Side-chain replacements in a nanobody directed at 2-C-methyl-D-erythritol 2,4-cyclodiphosphate synthase

The target was 2-C-methyl-D-erythritol 2,4-cyclodiphosphate synthase from Natranaerobius thermophilus.

Target sequence: MRIGHGVDVHKLVKGEDLVLGGVQIPSDLGLKGHSDADVLIHAIMDAMLGSLALGDIGKHFPDDDPRYHQIDSKVLLKKTYQLITSYGYQLINLDSTIMAEKPKLAPYIDEMRITISDVLDLYPSQIGIKATTFEKLGFVGSGQGIMAQAVVLMERLY

Starting nanobody, numbered sequentially along the chain: QVQLQESGGGLVQPGGSLRLSCAASGRTLDDDPMSWFRQAPGKEREFVATALTGLDPRFYADSVQGRFTVSRDNAKNTVYLQMNSLKPEDTAVYYCAIVVRQPDGRLRRYWGQGTQVTVSS

A model of the two together, with the target as the first chain:
Amino acid sequence: MRIGHGVDVHKLVKGEDLVLGGVQIPSDLGLKGHSDADVLIHAIMDAMLGSLALGDIGKHFPDDDPRYHQIDSKVLLKKTYQLITSYGYQLINLDSTIMAEKPKLAPYIDEMRITISDVLDLYPSQIGIKATTFEKLGFVGSGQGIMAQAVVLMERLY
Amino acid sequence: QVQLQESGGGLVQPGGSLRLSCAASGRTLDDDPMSWFRQAPGKEREFVATALTGLDPRFYADSVQGRFTVSRDNAKNTVYLQMNSLKPEDTAVYYCAIVVRQPDGRLRRYWGQGTQVTVSS
Repeated sequence: MRIGHGVDVHKLVKGEDLVLGGVQIPSDLGLKGHSDADVLIHAIMDAMLGSLALGDIGKHFPDDDPRYHQIDSKVLLKKTYQLITSYGYQLINLDSTIMAEKPKLAPYIDEMRITISDVLDLYPSQIGIKATTFEKLGFVGSGQGIMAQAVVLMERLY
Repeated sequence: QVQLQESGGGLVQPGGSLRLSCAASGRTLDDDPMSWFRQAPGKEREFVATALTGLDPRFYADSVQGRFTVSRDNAKNTVYLQMNSLKPEDTAVYYCAIVVRQPDGRLRRYWGQGTQVTVSS
């Protein structure tokens, strides 16, 4: 068995959509990035790649590659998992935390779990997602950005 | 039952080229991950390359990056490995593999029989 860990951070700005876990969330601010800036999906992808020591998302989906410009992160997640399975591993489960002061994420957590499990052709019970504030401390607490972490557990295919 | 048949192996001089083919039968290729592995004498089977669905992305082991190109033709139920600038270190049996979701939801990997590639003066 192998573990992987991923961390990602994006700035909150006006004029961008907020997409987390493949779900568009009503918000005055959204996340800035080259893709849809889905910080949770990107942390999950880095965790998957890290589980096999394959580097990070930037190695496999470079920002300067026009194929990936403004791409839906759900597409990248699917391709990442297909790479992992082609190496001979599959996901047992993942757990994750979204660190955001606003908006409240609790109403959207189950939809994120369903969305991610559908992308990966897995069960929602394999996809753990939690949210927390930073108690108004630091860059998360002041509303400057959103952070996500993910941990994956992988098993070898027969 | 899916079955994989590799072909195109042989003896080649250093710096030469070979193209391997892997034909699938018993299943129409669709979104299934298909990959090339190789096993040198006395070593474990190692990942070489994978072709995911569509034109993108293709992934390579660091040792073959820039020299090997994997491609996929679902209409012909076939995946290919173009091997250029071959080195003696590339000598191995090359295997094709497919990952298939079983009815219980678990993934299983199926292998071809392998094709020998020998790079020697």

All structures and outcomes described here were predicted by computation, and none was tested experimentally.

1. The predicted effect of T53P, in CDR2, was positive. The threonine had only grazed target K79, whereas the proline rested against Q82 on the same target helix. Elsewhere, binder R109 gained a hydrogen bond to the backbone of target L157, while binder D31 lost its salt bridge to target K78 and its hydrogen bonds to Q82. Proline restricts the backbone and may have helped position the loop, although these scattered changes left the cause uncertain. The variant became the baseline.

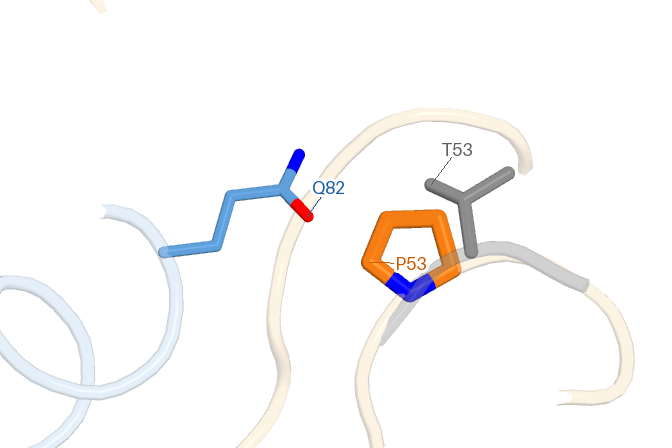
T53P beside target Q82, with the old side chain in gray, the new one in orange and target residues in blue. The close-ups each come from a single predicted structure, whose polar contacts are dashed; the text counts only contacts that most of the models share.

2. P57L, also in CDR2, gave a much higher predicted affinity. The proline had lain against target Y68, and the leucine extended this contact to F61 and K79. Its greater reach probably let it cover a nonpolar patch formed by the aromatic rings and the lysine's hydrocarbon stem. Binder D31 recovered its interactions, although binder D56 parted from target K79 and binder T50 lost a hydrogen bond to target S86. L57 was carried forward.

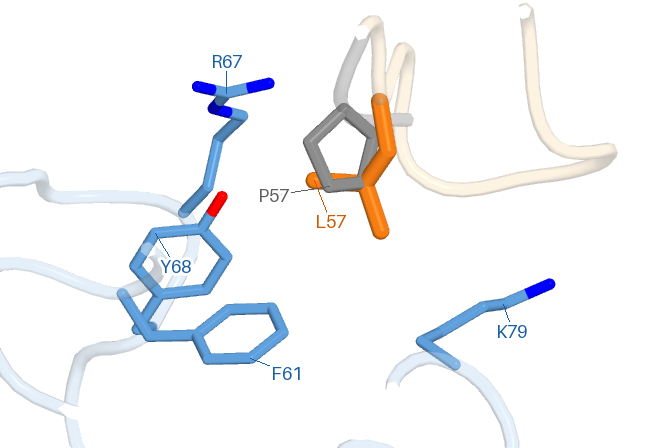
P57L with target F61, R67, Y68 and K79.

3. P33I + R109M was computed to be favorable. In CDR1, isoleucine kept the proline's contacts with target Q82 and S86 and added T85. In CDR3, methionine touched target L157, as arginine had, and also G88 and Y158. Binder F37 and W111 joined it against Y158 and binder L107 met L157, while binder D31 again lost its polar interactions. An uncharged, flexible side chain plausibly suited the target's hydrophobic C-terminal residues, but the two replacements could not be credited separately. Both entered the baseline.

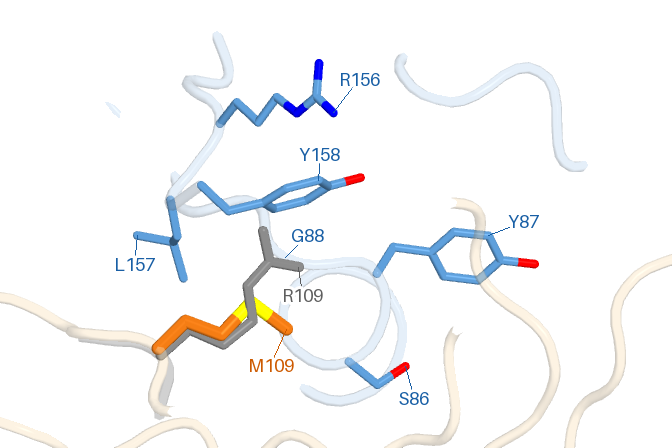
R109M with target G88, L157, Y158 and their neighbors.

4. R106F left predicted affinity essentially unchanged. Arginine and phenylalanine alike made only marginal contact with target Q90, suggesting that this CDR3 side chain lay too far toward the edge of the interface for its charge or shape to matter much. The baseline kept R106.

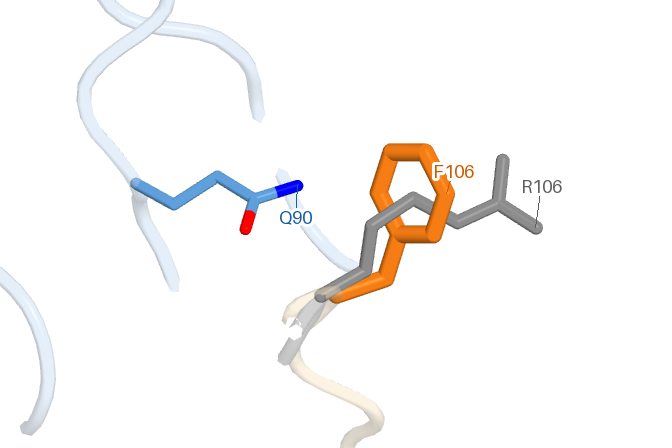
R106F near target Q90.

5. L57V produced a poorer predicted binder and was discarded. Leucine had nestled against target Y68 and K79, but valine merely brushed R67 and Y68. A new backbone hydrogen bond between binder G54 and target K79 did not compensate. Considered alongside proline, valine suggested that nonpolar character was insufficient in this CDR2 position without leucine's length.

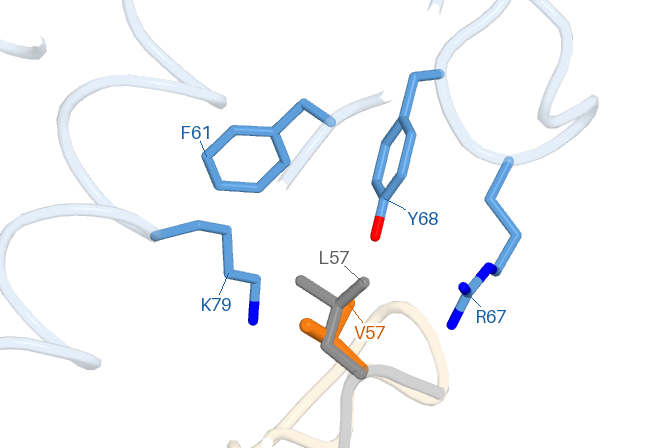
L57V with target F61, R67, Y68 and K79.

6. For D56F + L107I, the predicted effect was negative. CDR2 position 56 retained its backbone hydrogen bond to target R67, and the phenyl ring found no new partner. In CDR3, isoleucine still touched target L157 but lost leucine's packing and backbone hydrogen bond with the strand residue Q90. Binder I33 also slipped off target T85. Branching close to the backbone may have disturbed the bond to Q90, though removing the aspartate near the target's basic residues could also have been costly. Neither replacement was kept.

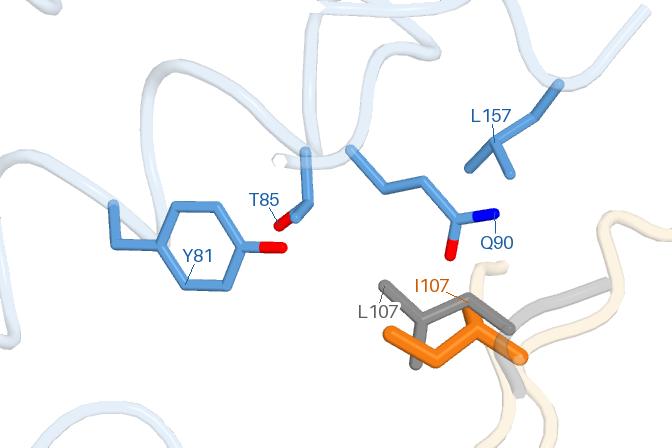
L107I with target Y81, T85, Q90 and L157.

7. Predicted affinity was lower with F59L + R106G, so the baseline stood. In CDR2, F59 had spanned target H60 and L83; leucine kept L83 but exchanged H60 for target L54 and Y87. Binder L57 lost its hold on target Y68 and K79, and target T85 was contacted by binder L107 instead of I33. Glycine at 106 remained as peripheral as arginine. Loss of the ring was the likelier cause, although glycine might also have loosened CDR3.

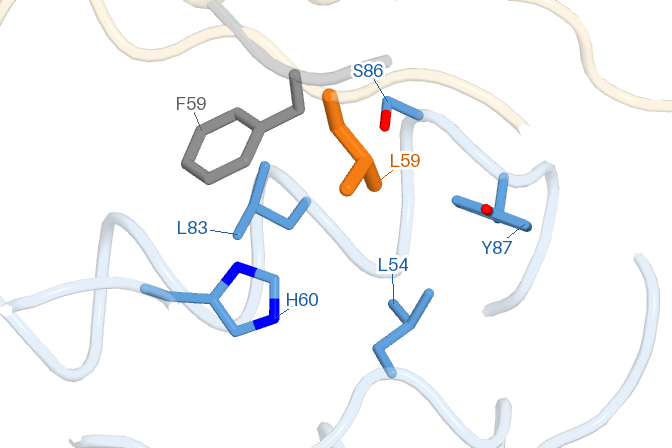
F59L with target L54, H60, L83, S86 and Y87.

8. I33V + L107G was computed to be about neutral and was not adopted. Valine preserved the CDR1 contacts with target Q82, T85 and S86, and binder P53 gained contact with Q82. Glycine gave up leucine's packing with target Q90 and L157 yet retained the backbone hydrogen bond to Q90. Unless the replacements offset each other, this suggested that the bond, which had been lost with isoleucine, mattered more than the side chain at 107.

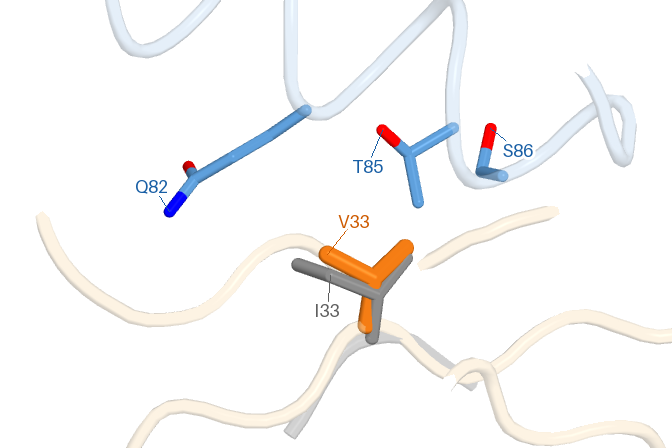
I33V against target Q82, T85 and S86.

9. The reversion P53T made no appreciable difference to predicted affinity. Both residues formed a backbone hydrogen bond to target K79, and with threonine, binder L55 reached target I71 and binder L57 reached target F61. Proline's advantage in the first trial thus seemed to depend on context, perhaps fading once L57 anchored CDR2. P53 stayed in the baseline.

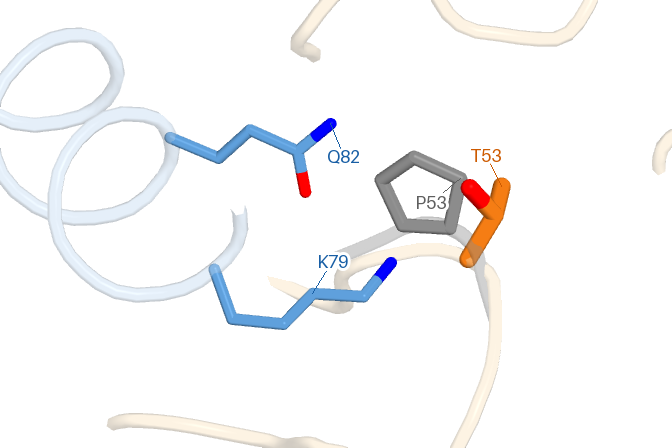
P53T with target K79 and Q82.

10. The predicted effect of G54E was negligible. Glycine had scarcely contacted target K79, whereas glutamate formed a salt bridge with it. Binder L57 gained contact with target R67, but binder L52 lost target L83. The cost of stripping water from the charges, or the shift in CDR2 packing, may have canceled any benefit of the ion pair. Glycine was retained.

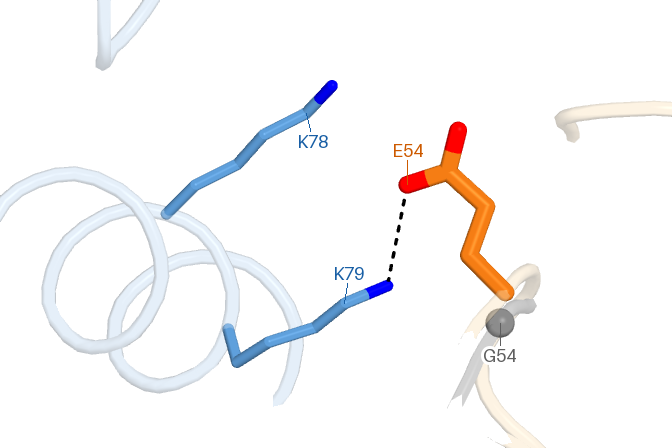
G54E beside target K78 and K79.

11. L55V + F59W, both in CDR2, was computed to be unfavorable. L55 had leaned on target K79 and made a backbone hydrogen bond to R67; valine lost the bond and kept only a glancing contact with K79. Tryptophan stayed on target L83 but moved from H60 to F61. Binder L52 lost target L83, and the backbone bonds from binder P53 and D56 to target K79 and R67 disappeared. The loop appeared to have been unseated, whether by the shorter side chain, the larger ring or both, and the baseline was unchanged.

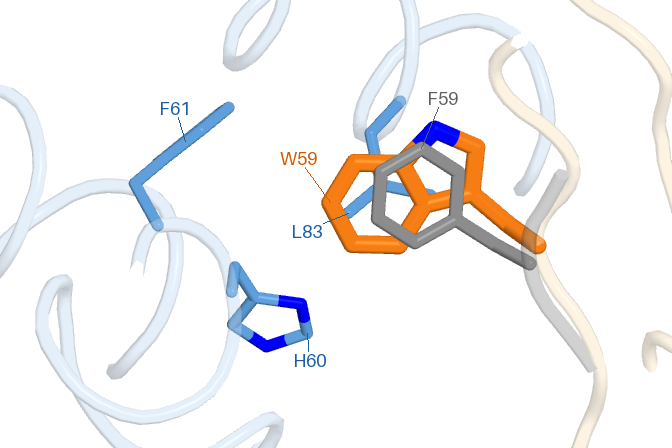
F59W with target H60, F61 and L83.

12. S35Q + L55G had a strongly negative predicted effect and was set aside. In the baseline, S35 of CDR1 hydrogen-bonded to the backbone of target S86, and L55 of CDR2 engaged target R67 and K79. The variant could not be placed reliably on the target, so no new contacts could be assigned. Crowding by glutamine and the loss of leucine's support were both possible causes.

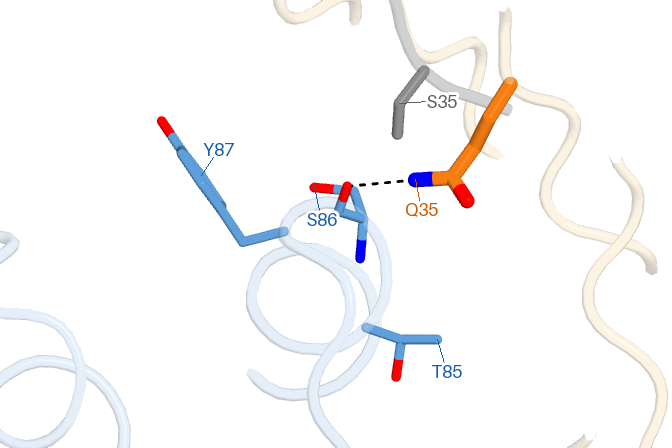
S35Q with target T85, S86 and Y87.

13. S35Y alone made a far poorer predicted binder, and serine was kept. Again, no dependable binding arrangement emerged. Since serine's short side chain already reached the backbone of target S86, there was probably no room for a tyrosine ring at the end of that helix. This trial showed that a change at position 35 was sufficient to disrupt the modelled complex.

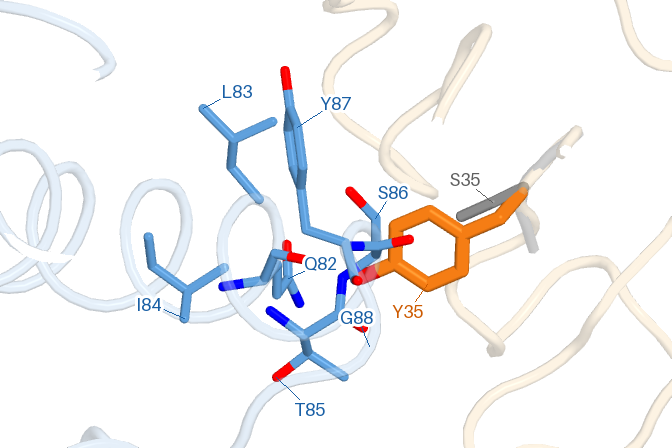
S35Y laid onto the baseline's pose, with target residues Q82 to G88.

14. With L52S + L55W, both in CDR2, predicted affinity was much lower. L52 had lain across target K79, Q82 and L83, while serine only skimmed Q82. Tryptophan at 55 kept contact with target K79 but lost the backbone hydrogen bond to R67, as did binder D56. Binder L57 and F59 also came away from target Y68 and H60, respectively. Removing a central hydrophobic side chain probably undermined the loop, though the bulky tryptophan may have contributed. The pair was rejected.

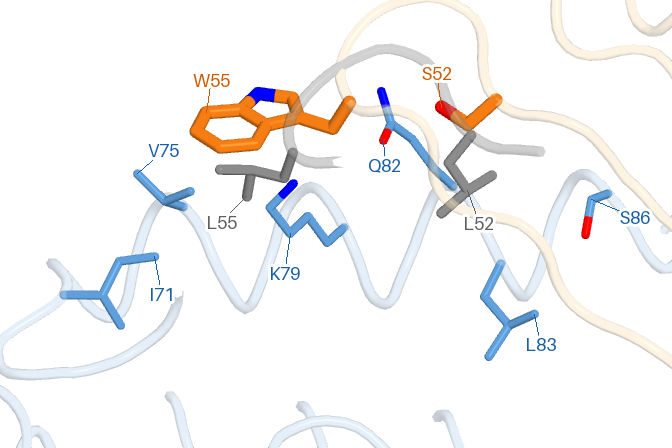
L52S + L55W with target I71, V75, K79, Q82, L83 and S86.

15. S35R + L57F was computed to be highly unfavorable and was not carried forward. Serine had bonded to the backbone of target S86, and leucine had covered target Y68 and K79, but the variant's position on the target was too uncertain for contacts to be read. Arginine, like glutamine and tyrosine, was probably too large for position 35, which left the merit of phenylalanine at 57 unresolved.

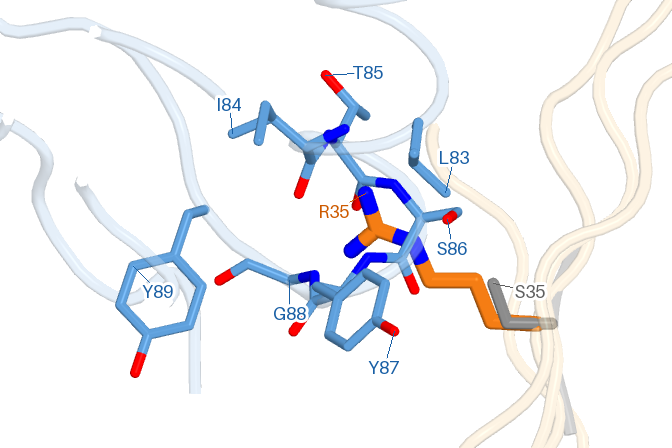
S35R laid onto the baseline's pose, with target residues L83 to Y89.

The best design was the baseline established in the third trial. It carried P33I + T53P + P57L + R109M and was a far better predicted binder than the starting nanobody, with a confidently modelled interface.

Final sequence: QVQLQESGGGLVQPGGSLRLSCAASGRTLDDDIMSWFRQAPGKEREFVATALPGLDLRFYADSVQGRFTVSRDNAKNTVYLQMNSLKPEDTAVYYCAIVVRQPDGRLRMYWGQGTQVTVSS

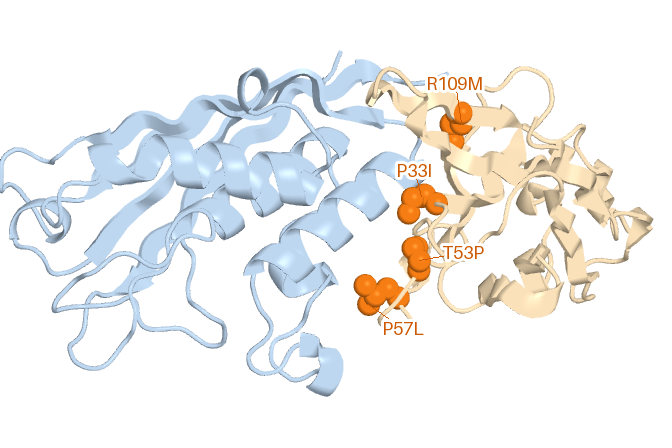
The whole final complex, with the target in pale blue, the binder in pale orange and the side chains that differ from the start as orange spheres.

Overall, the predictions favored nonpolar side chains of well-matched size along the target helix from K79 to Y87 and the surfaces flanking it. The clearest preference was for leucine at binder position 57, against target Y68 and K79, over proline or valine. Evidence from paired replacements also supported keeping binder L52, L55 and F59, against target K79, Q82, L83 and H60. Isoleucine or valine appeared to serve at binder position 33, facing target Q82, T85 and S86, while binder M109, F37 and W111 formed a hydrophobic cluster around target Y158.

Among polar contacts, the predictions favored the small serine at binder position 35, bonded to target S86, and intact backbone hydrogen bonds from CDR2 to target R67 and K79 and from binder position 107 to target Q90. An added salt bridge at binder position 54 or an aromatic ring at 106 offered no computed gain. The changes to avoid, on these predictions, were enlarging position 35, shortening position 57 and disturbing the hydrophobic packing of CDR2.